Side-chain recognition at the surface of a ricin-type beta-trefoil lectin

The surface covered by the binder centred on two strand-borne tryptophans, bordered by loops rich in small polar and acidic residues. It belonged to a ricin-type beta-trefoil lectin protein from Streptomycetaceae, and its partner was a helical minibinder of 63 residues.

Target sequence: MTRTLSRIAATSAGLLLAAGTALITAPSASAITSGQQHNVASGKCLGIYGNVSDNGQDAIQWDCNGNADQNWDYTGVGGGYYQLKNGNGKCLGIWASTGVAIQWGCNGNADQKWYIDSSGGSAQLRNGADWNKCLTISGSGNGALAVLAGCNHQSNQLWY

Starting binder sequence: MKYSKFSDLSKEEKEAFSKYYNKFMKRHGKVDIEPVSIEEFFEEYVNHYGGNADEGIDYLMSR

The two are predicted to dock like this:
Amino acid sequence: MTRTLSRIAATSAGLLLAAGTALITAPSASAITSGQQHNVASGKCLGIYGNVSDNGQDAIQWDCNGNADQNWDYTGVGGGYYQLKNGNGKCLGIWASTGVAIQWGCNGNADQKWYIDSSGGSAQLRNGADWNKCLTISGSGNGALAVLAGCNHQSNQLWY
Amino acid sequence: MKYSKFSDLSKEEKEAFSKYYNKFMKRHGKVDIEPVSIEEFFEEYVNHYGGNADEGIDYLMSR
């Protein structure tokens, strides 16, 4: 029983083995999961204002609805960084002069590169153009903007 | 490349880009950021297109 823990323990606290005892699994949100990106502070999903595909449209939080703008695919781009591309085909980036997160055609620029800094079932997303800044929701309601702010481990910049 | 500065745009192109800029800045008023000039904003717009914003300007003109 104790012998089988090495590889299985790495997938979280359980969930996969069943023989004769109830396994208590505490499903932790994986810090890296394609799909909806949930904000720890609000439980809402990362999406795009107006659910449009235009370049420069703001990234926001919104009630999770399964729309294409809320579906994000992670792709490794070297150096431990990831690209996040939504279902409308646009990458998560930053308008540097304002710090606001936006969608834009995937262009390989540093602002479209994200480091997943995982801890305890959630993650901060550090920006490739400014290592000390993390993707942060600037309020509590639907439509609150996603922005870069100093990485501080607060729940509004934790994602699962 | 057709455009390198905001002043290079035609009157109609400036009008189209100004509408885009004004919508962008209005949305960002909720995050209490300092205004960015339209000239500075255009420079960043060009940079997001890799130094050639012709496609972006044509798209805005079609709207």

All structures and effects on binding described here were computed, and none was tested by experiment.

At the start, the binder's second helix laid F41, E44, Y45, H48 and Y49 across target W95 and W104. Its first helix brought F24 to target W95, and R27 and H28 to target D58, while the connecting loop ran past target S97, T98 and L145. Each round altered the best design so far, called the parent.

Round 1. Against the starting design, D32L in the loop and Y49F in helix 2 likely won on binding. Leucine met target T98, where aspartate had found no lasting partner. Phenylalanine stayed against target W104 but gave up tyrosine's hydrogen bond to target N55. Added nonpolar contact may have outweighed that loss, though neither change was tested alone. Both were carried forward.

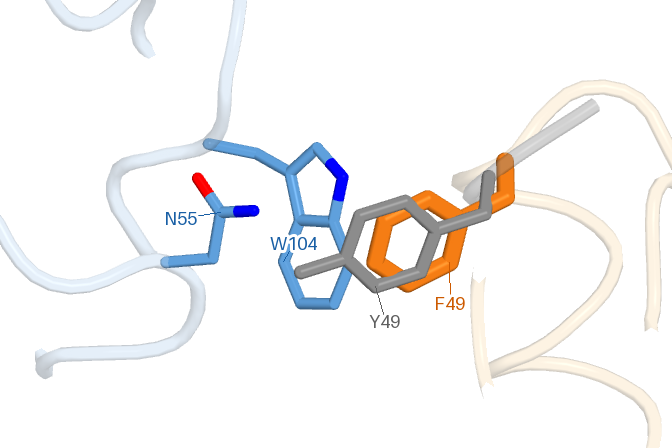
Binder change Y49F beside target N55 and W104, with the old side chain in gray, the new one in orange and target residues in blue. Throughout, dashed lines are the polar contacts of just the one model drawn; a bond that most other predictions lack is treated as absent in the text.

Round 2. Carrying V36E in the loop and F49L in helix 2, the design was probably a far weaker binder than the parent. Valine had rested on target S97 and phenylalanine on target W104, but the variant could not be placed reliably on the target. The new charge, the missing ring or both may have been responsible.

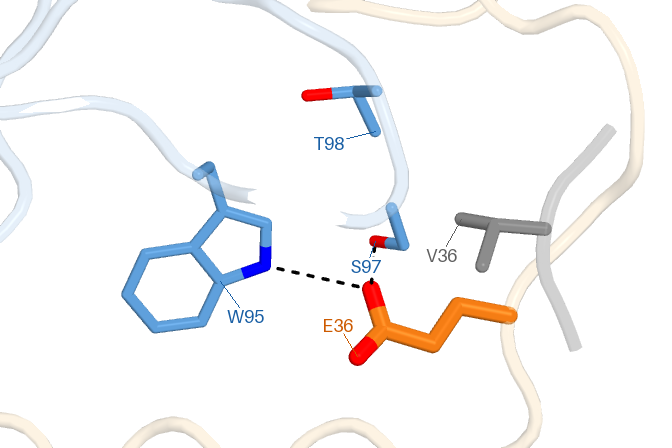
Binder change V36E with target W95, S97 and T98.

Round 3. E44D, in helix 2, was predicted to make the design bind far better. Aspartate kept glutamate's hydrogen bonds to the backbone of target A96 and S97 and to the S97 side chain. It still lay against target W95 and A96, and now fitted against S97 too. A carboxylate on a shorter, less flexible arm plausibly held this loop at lower cost. This design became the parent.

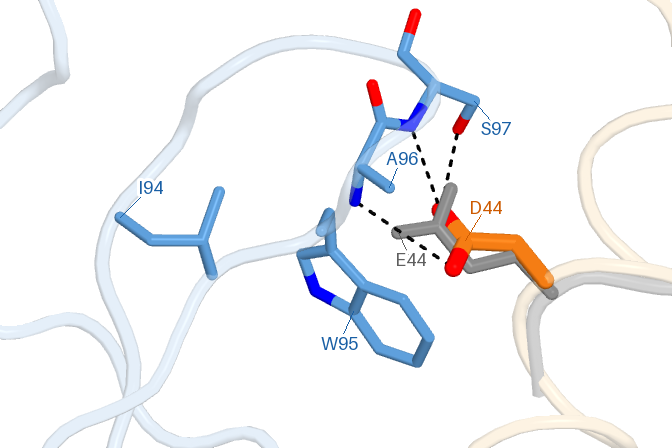
Binder change E44D with target I94, W95, A96 and S97.

Round 4. Against the parent, D44L likely lost heavily on binding. Leucine preserved contact with target W95 and A96, but its hydrocarbon side chain could not form the hydrogen bonds to target A96 and S97. This suggested that the site needed a hydrogen-bond acceptor as well as a fitting shape. Aspartate stayed.

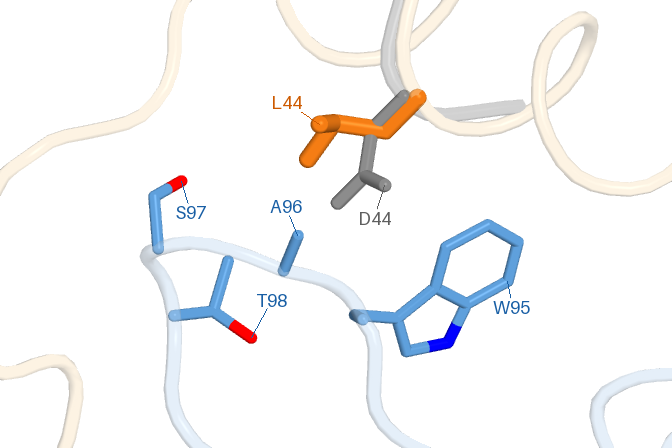
Binder change D44L with target W95, A96, S97 and T98.

Round 5. With L32I in the loop and E40D and F41I in helix 2, the binder was probably much weaker than the parent. The original residues had touched target T98, S97 and W95, respectively. No dependable model of the complex emerged, so the loss could not be assigned to one change, and all were dropped.

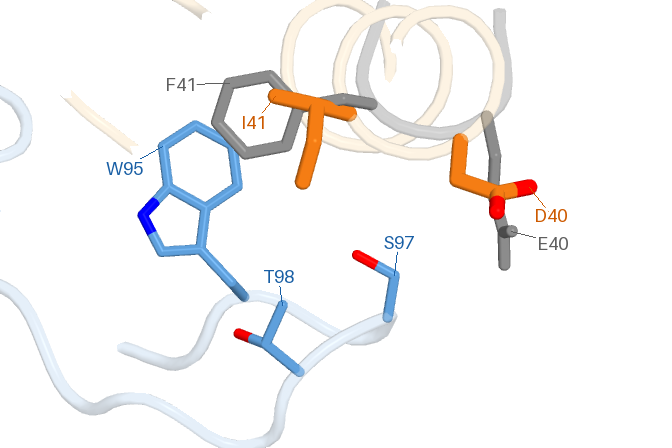
Binder changes F41I and E40D with target W95, S97 and T98.

Round 6. S18T, in helix 1, made no appreciable difference to predicted binding. Neither serine nor threonine kept in contact with the target, so the extra methyl group presumably had nothing to act on. The parent was retained.

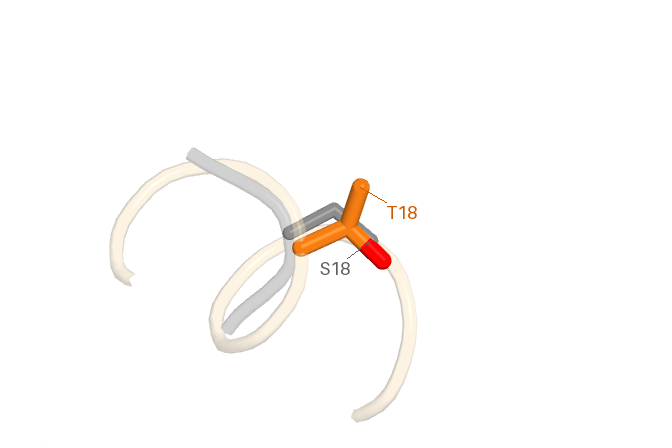
Binder change S18T, with no target residue near enough to be drawn.

Round 7. Y20R in helix 1 and D44E in helix 2 likely lost to the parent on binding. Arginine exchanged tyrosine's contact with target W95 for a hydrogen bond to the backbone of target N55. Glutamate kept aspartate's hydrogen bonds but not its close fit against target S97. The binder also shifted, drawing its H28 and V31 off target L145. The result agreed with round 3, although arginine's share was unknown.

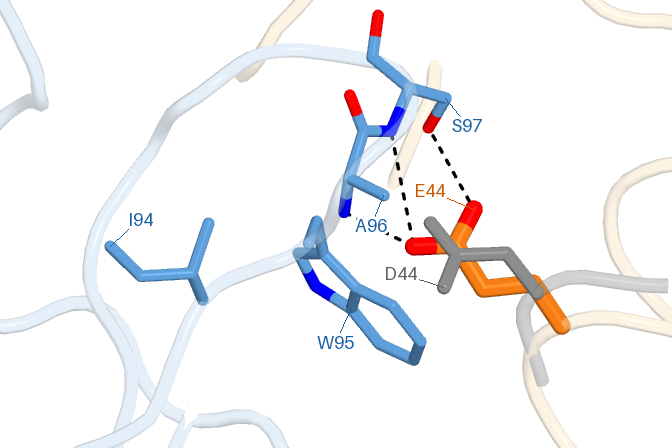
Binder change D44E with target I94, W95, A96 and S97.

Round 8. Carrying Y20V and F24Q in helix 1 and E34R in the loop, the design was probably a stronger binder than the parent. Both departing rings had leaned on target W95. Valine made no lasting contact, glutamine only grazed target G56, D58 and W95, and arginine brushed target S97. Binder H28, however, gained contact with target W95 and T98 and a hydrogen bond to T98, while leaving target L145. Removing bulk may have let the histidine settle there. All three changes passed into the new parent.

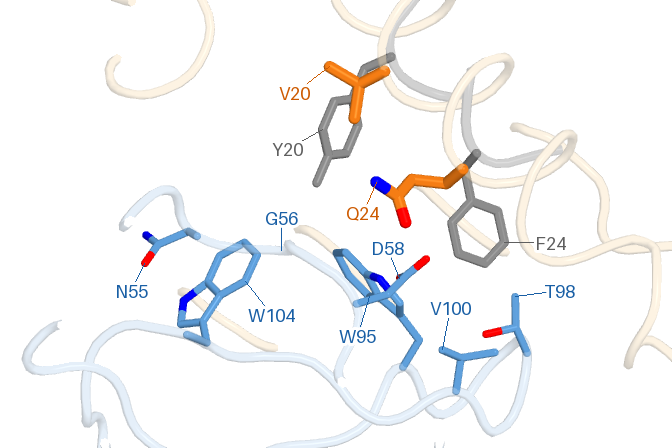
Binder changes F24Q and Y20V with target N55, G56, D58, W95, T98, V100 and W104.

Round 9. R27L in helix 1 and E40S in helix 2 were predicted to make binding far worse. Arginine had lain against target Y49 and formed a salt bridge with target D58, whereas leucine scarcely reached target D58 and L145. Serine kept only a trace of glutamate's contact with target S97. The lost charge pair was a plausible cause, though it was not isolated. Neither change was kept.

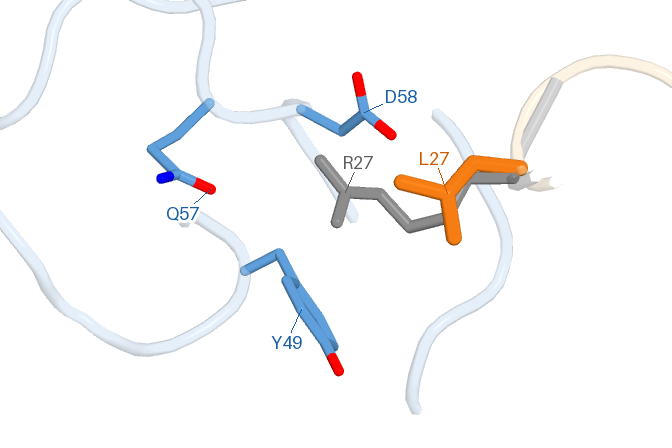
Binder change R27L with target Y49, Q57 and D58.

Round 10. Against the parent, F41S in helix 2 likely lost on binding. The phenyl ring had rested on target W95, while serine merely skimmed target S97. A small polar group apparently could not replace a broad nonpolar contact with the indole, and phenylalanine stayed.

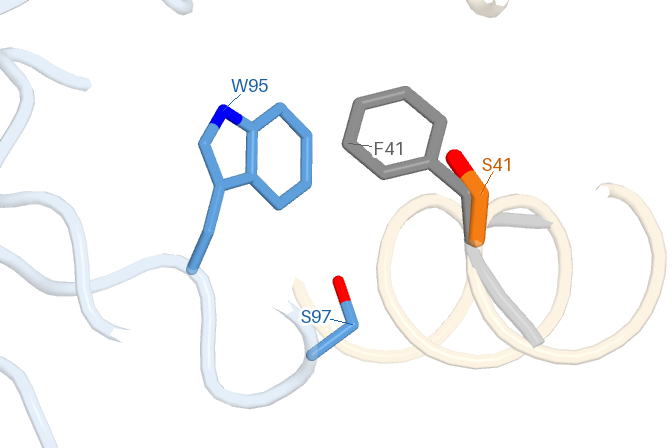
Binder change F41S with target W95 and S97.

Round 11. With V20Y, the binder was probably neither stronger nor weaker than the parent. The restored tyrosine in helix 1 made only glancing contact with target N55, G56, W95 and W104, where valine had made none that lasted. Position 20 therefore seemed to contribute little in this setting, and valine remained.

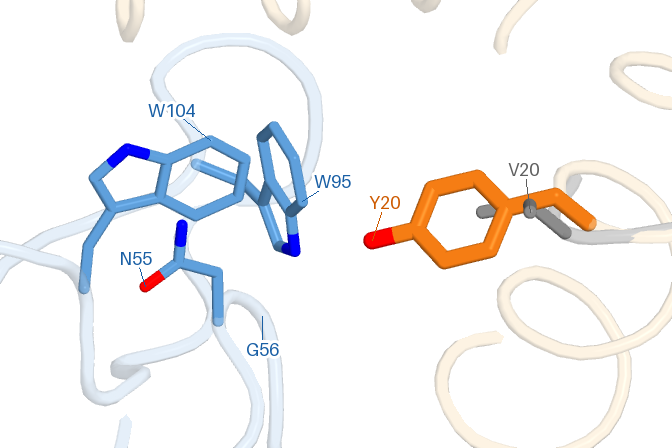
Binder change V20Y with target N55, G56, W95 and W104.

Round 12. H28I in helix 1, V36Q in the loop and Y59Q in helix 3 made computed binding far worse. Histidine had hydrogen-bonded to target D58 and T98, valine had touched target S97, and tyrosine had hydrogen-bonded to target N55. The variant's position on the target was uncertain. Isoleucine's lack of polar side-chain atoms offered one possible explanation among several, and the parent stood.

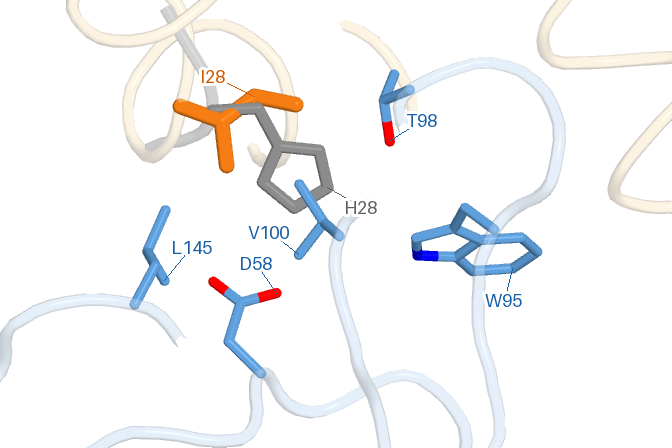
Binder change H28I with target D58, W95, T98, V100 and L145.

Round 13. Against the parent, H28W likely tied on binding. Tryptophan kept histidine's hydrogen bond to target D58 and its contacts with target W95, T98 and V100. It lost the hydrogen bond to T98 but pressed against D58. Either ring, being flat and bearing an NH donor, appeared to suit this site. Histidine was retained.

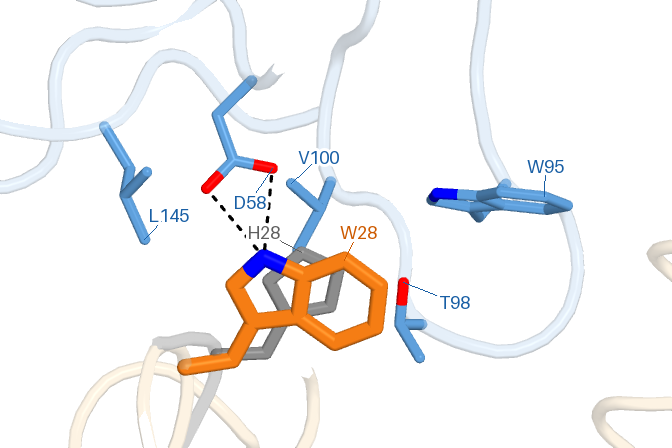
Binder change H28W with target D58, W95, T98, V100 and L145.

Round 14. Carrying M25N in helix 1 with F41V and Y45W in helix 2, the binder was probably far weaker than the parent. Methionine had hardly reached target T98, but binder F41 had met target W95, and binder Y45 had spanned target W95 and W104. Reshaping this aromatic pair may have spoiled the fit, though there was no trustworthy bound structure to show it. The changes were discarded.

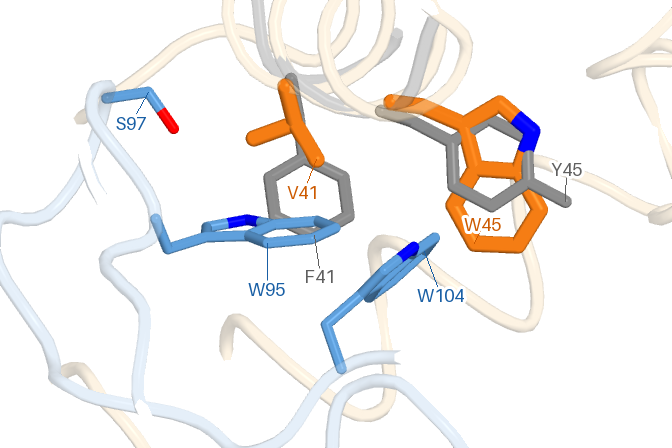
Binder changes Y45W and F41V with target W95, S97 and W104.

Round 15. L32D and D44E, both returns to starting residues, were predicted to make the design bind much worse. Binder position 32 lost its contact with target T98, and binder H28 lost its contact with target W95 and its hydrogen bond to T98. Glutamate at 44 kept all of aspartate's partners, so its own contacts explained little, although round 3 suggested that it shared the blame. The parent was unchanged.

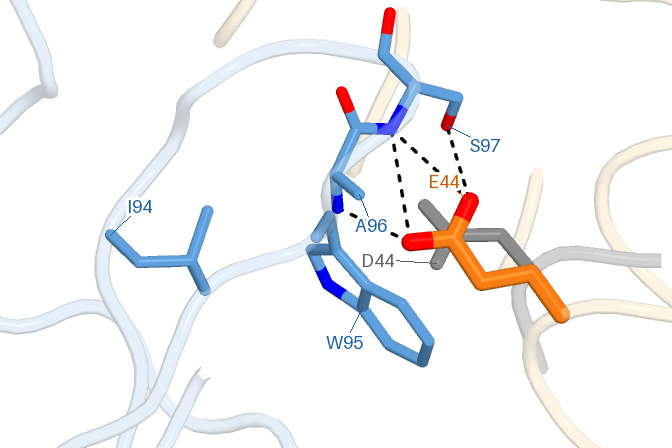
Binder change D44E with target I94, W95, A96 and S97.

Round 16. V36Y, in the loop, likely lost to the parent on binding by a wide margin. Tyrosine kept valine's contact with target S97 and extended to target T98, but binder H28 lost its hold on target W95 and T98, including the hydrogen bond. The larger ring may have gained its contact at the histidine's expense. Valine stayed.

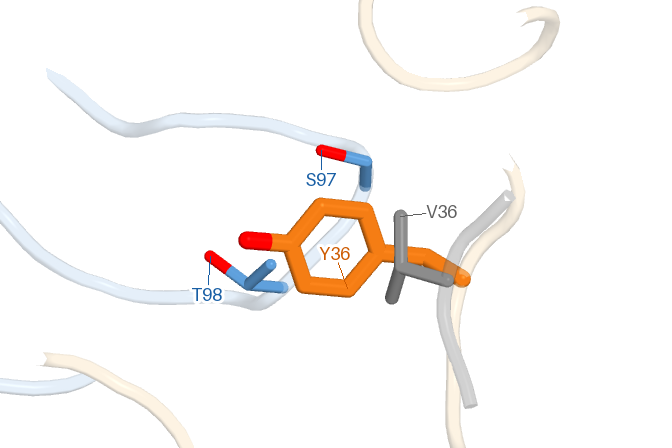
Binder change V36Y with target S97 and T98.

Round 17. With Q24F in helix 1, the binder was probably much weaker than the parent. Phenylalanine lay against target W95, T98 and V100, where glutamine had only skirted the surface. Binder H28 again parted from target W95 and T98, and it returned to target L145. This reversed the rearrangement of round 8 and suggested that the two rings competed for one patch. The change was dropped.

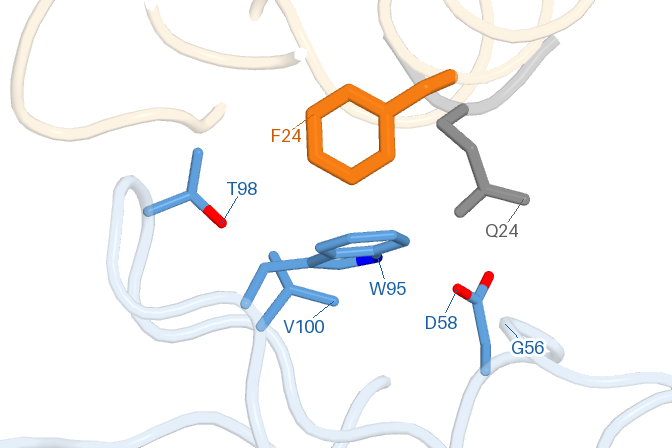
Binder change Q24F with target G56, D58, W95, T98 and V100.

Round 18. L32V in the loop and F41Y in helix 2 made modelled binding far worse. Leucine had touched target T98 and phenylalanine target W95, and the variant found no convincing placement. Valine's shorter reach or the need to accommodate tyrosine's hydroxyl could have mattered, but the two were not separated. Neither was kept.

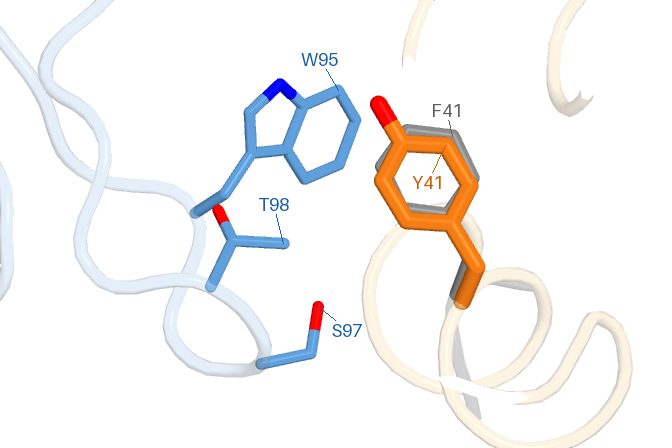
Binder change F41Y with target W95, S97 and T98.

Round 19. Against the parent, Q24A likely won on binding. Alanine gave up glutamine's faint contacts with target G56, D58 and W95, while binder F41 gained contact with target T98. The order of alanine over glutamine over phenylalanine suggested that a small residue here left its neighbours room to fit, and alanine's preference for helices may also have helped. The change was kept.

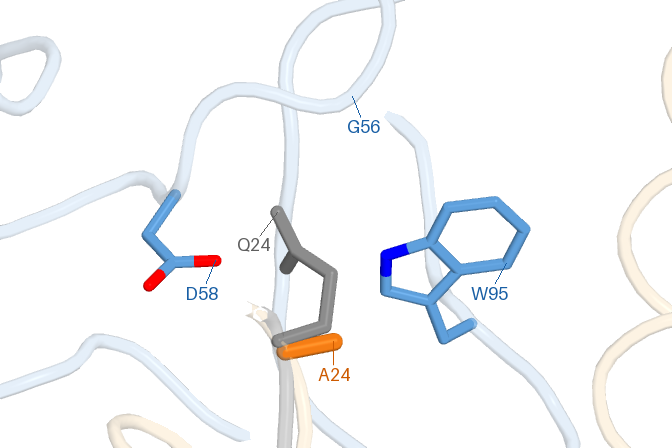
Binder change Q24A with target G56, D58 and W95.

The design from round 19 was the best overall. It differed from the start by Y20V, F24A, D32L, E34R, E44D and Y49F, and it was predicted to bind far better, through a confidently modelled interface.

Final binder sequence: MKYSKFSDLSKEEKEAFSKVYNKAMKRHGKVLIRPVSIEEFFEDYVNHFGGNADEGIDYLMSR

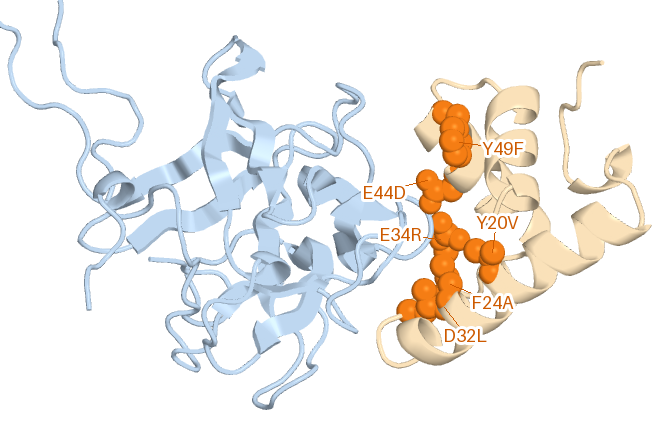
The whole final complex, with the target in pale blue, the binder in pale orange and the side chains that differ from the start as orange spheres.

The predictions favored a binder that covered target W95 and W104 with rings, supplied here by F41, Y45, H48 and F49 of helix 2. Of these, only F41 was changed alone. Beside them, binder position 44 was best served by a short carboxylate accepting hydrogen bonds from target A96 and S97. Target D58 was met by a positive charge at binder position 27 and a hydrogen-bonding ring at 28, where histidine and tryptophan did about equally well. In the binder's loop, the aliphatic V31, L32 and V36 covered target L145, V147, T98 and S97.

The predictions also favored a small side chain at binder position 24, and were indifferent between serine and threonine at 18 and between valine and tyrosine at 20. They went against a longer or nonpolar residue at 44, serine at 41, and every combination that replaced binder R27, L32 or F41. They also went strongly against phenylalanine at 24 and tyrosine at 36, each of which gained contacts of its own while binder H28 lost its place on target W95 and T98.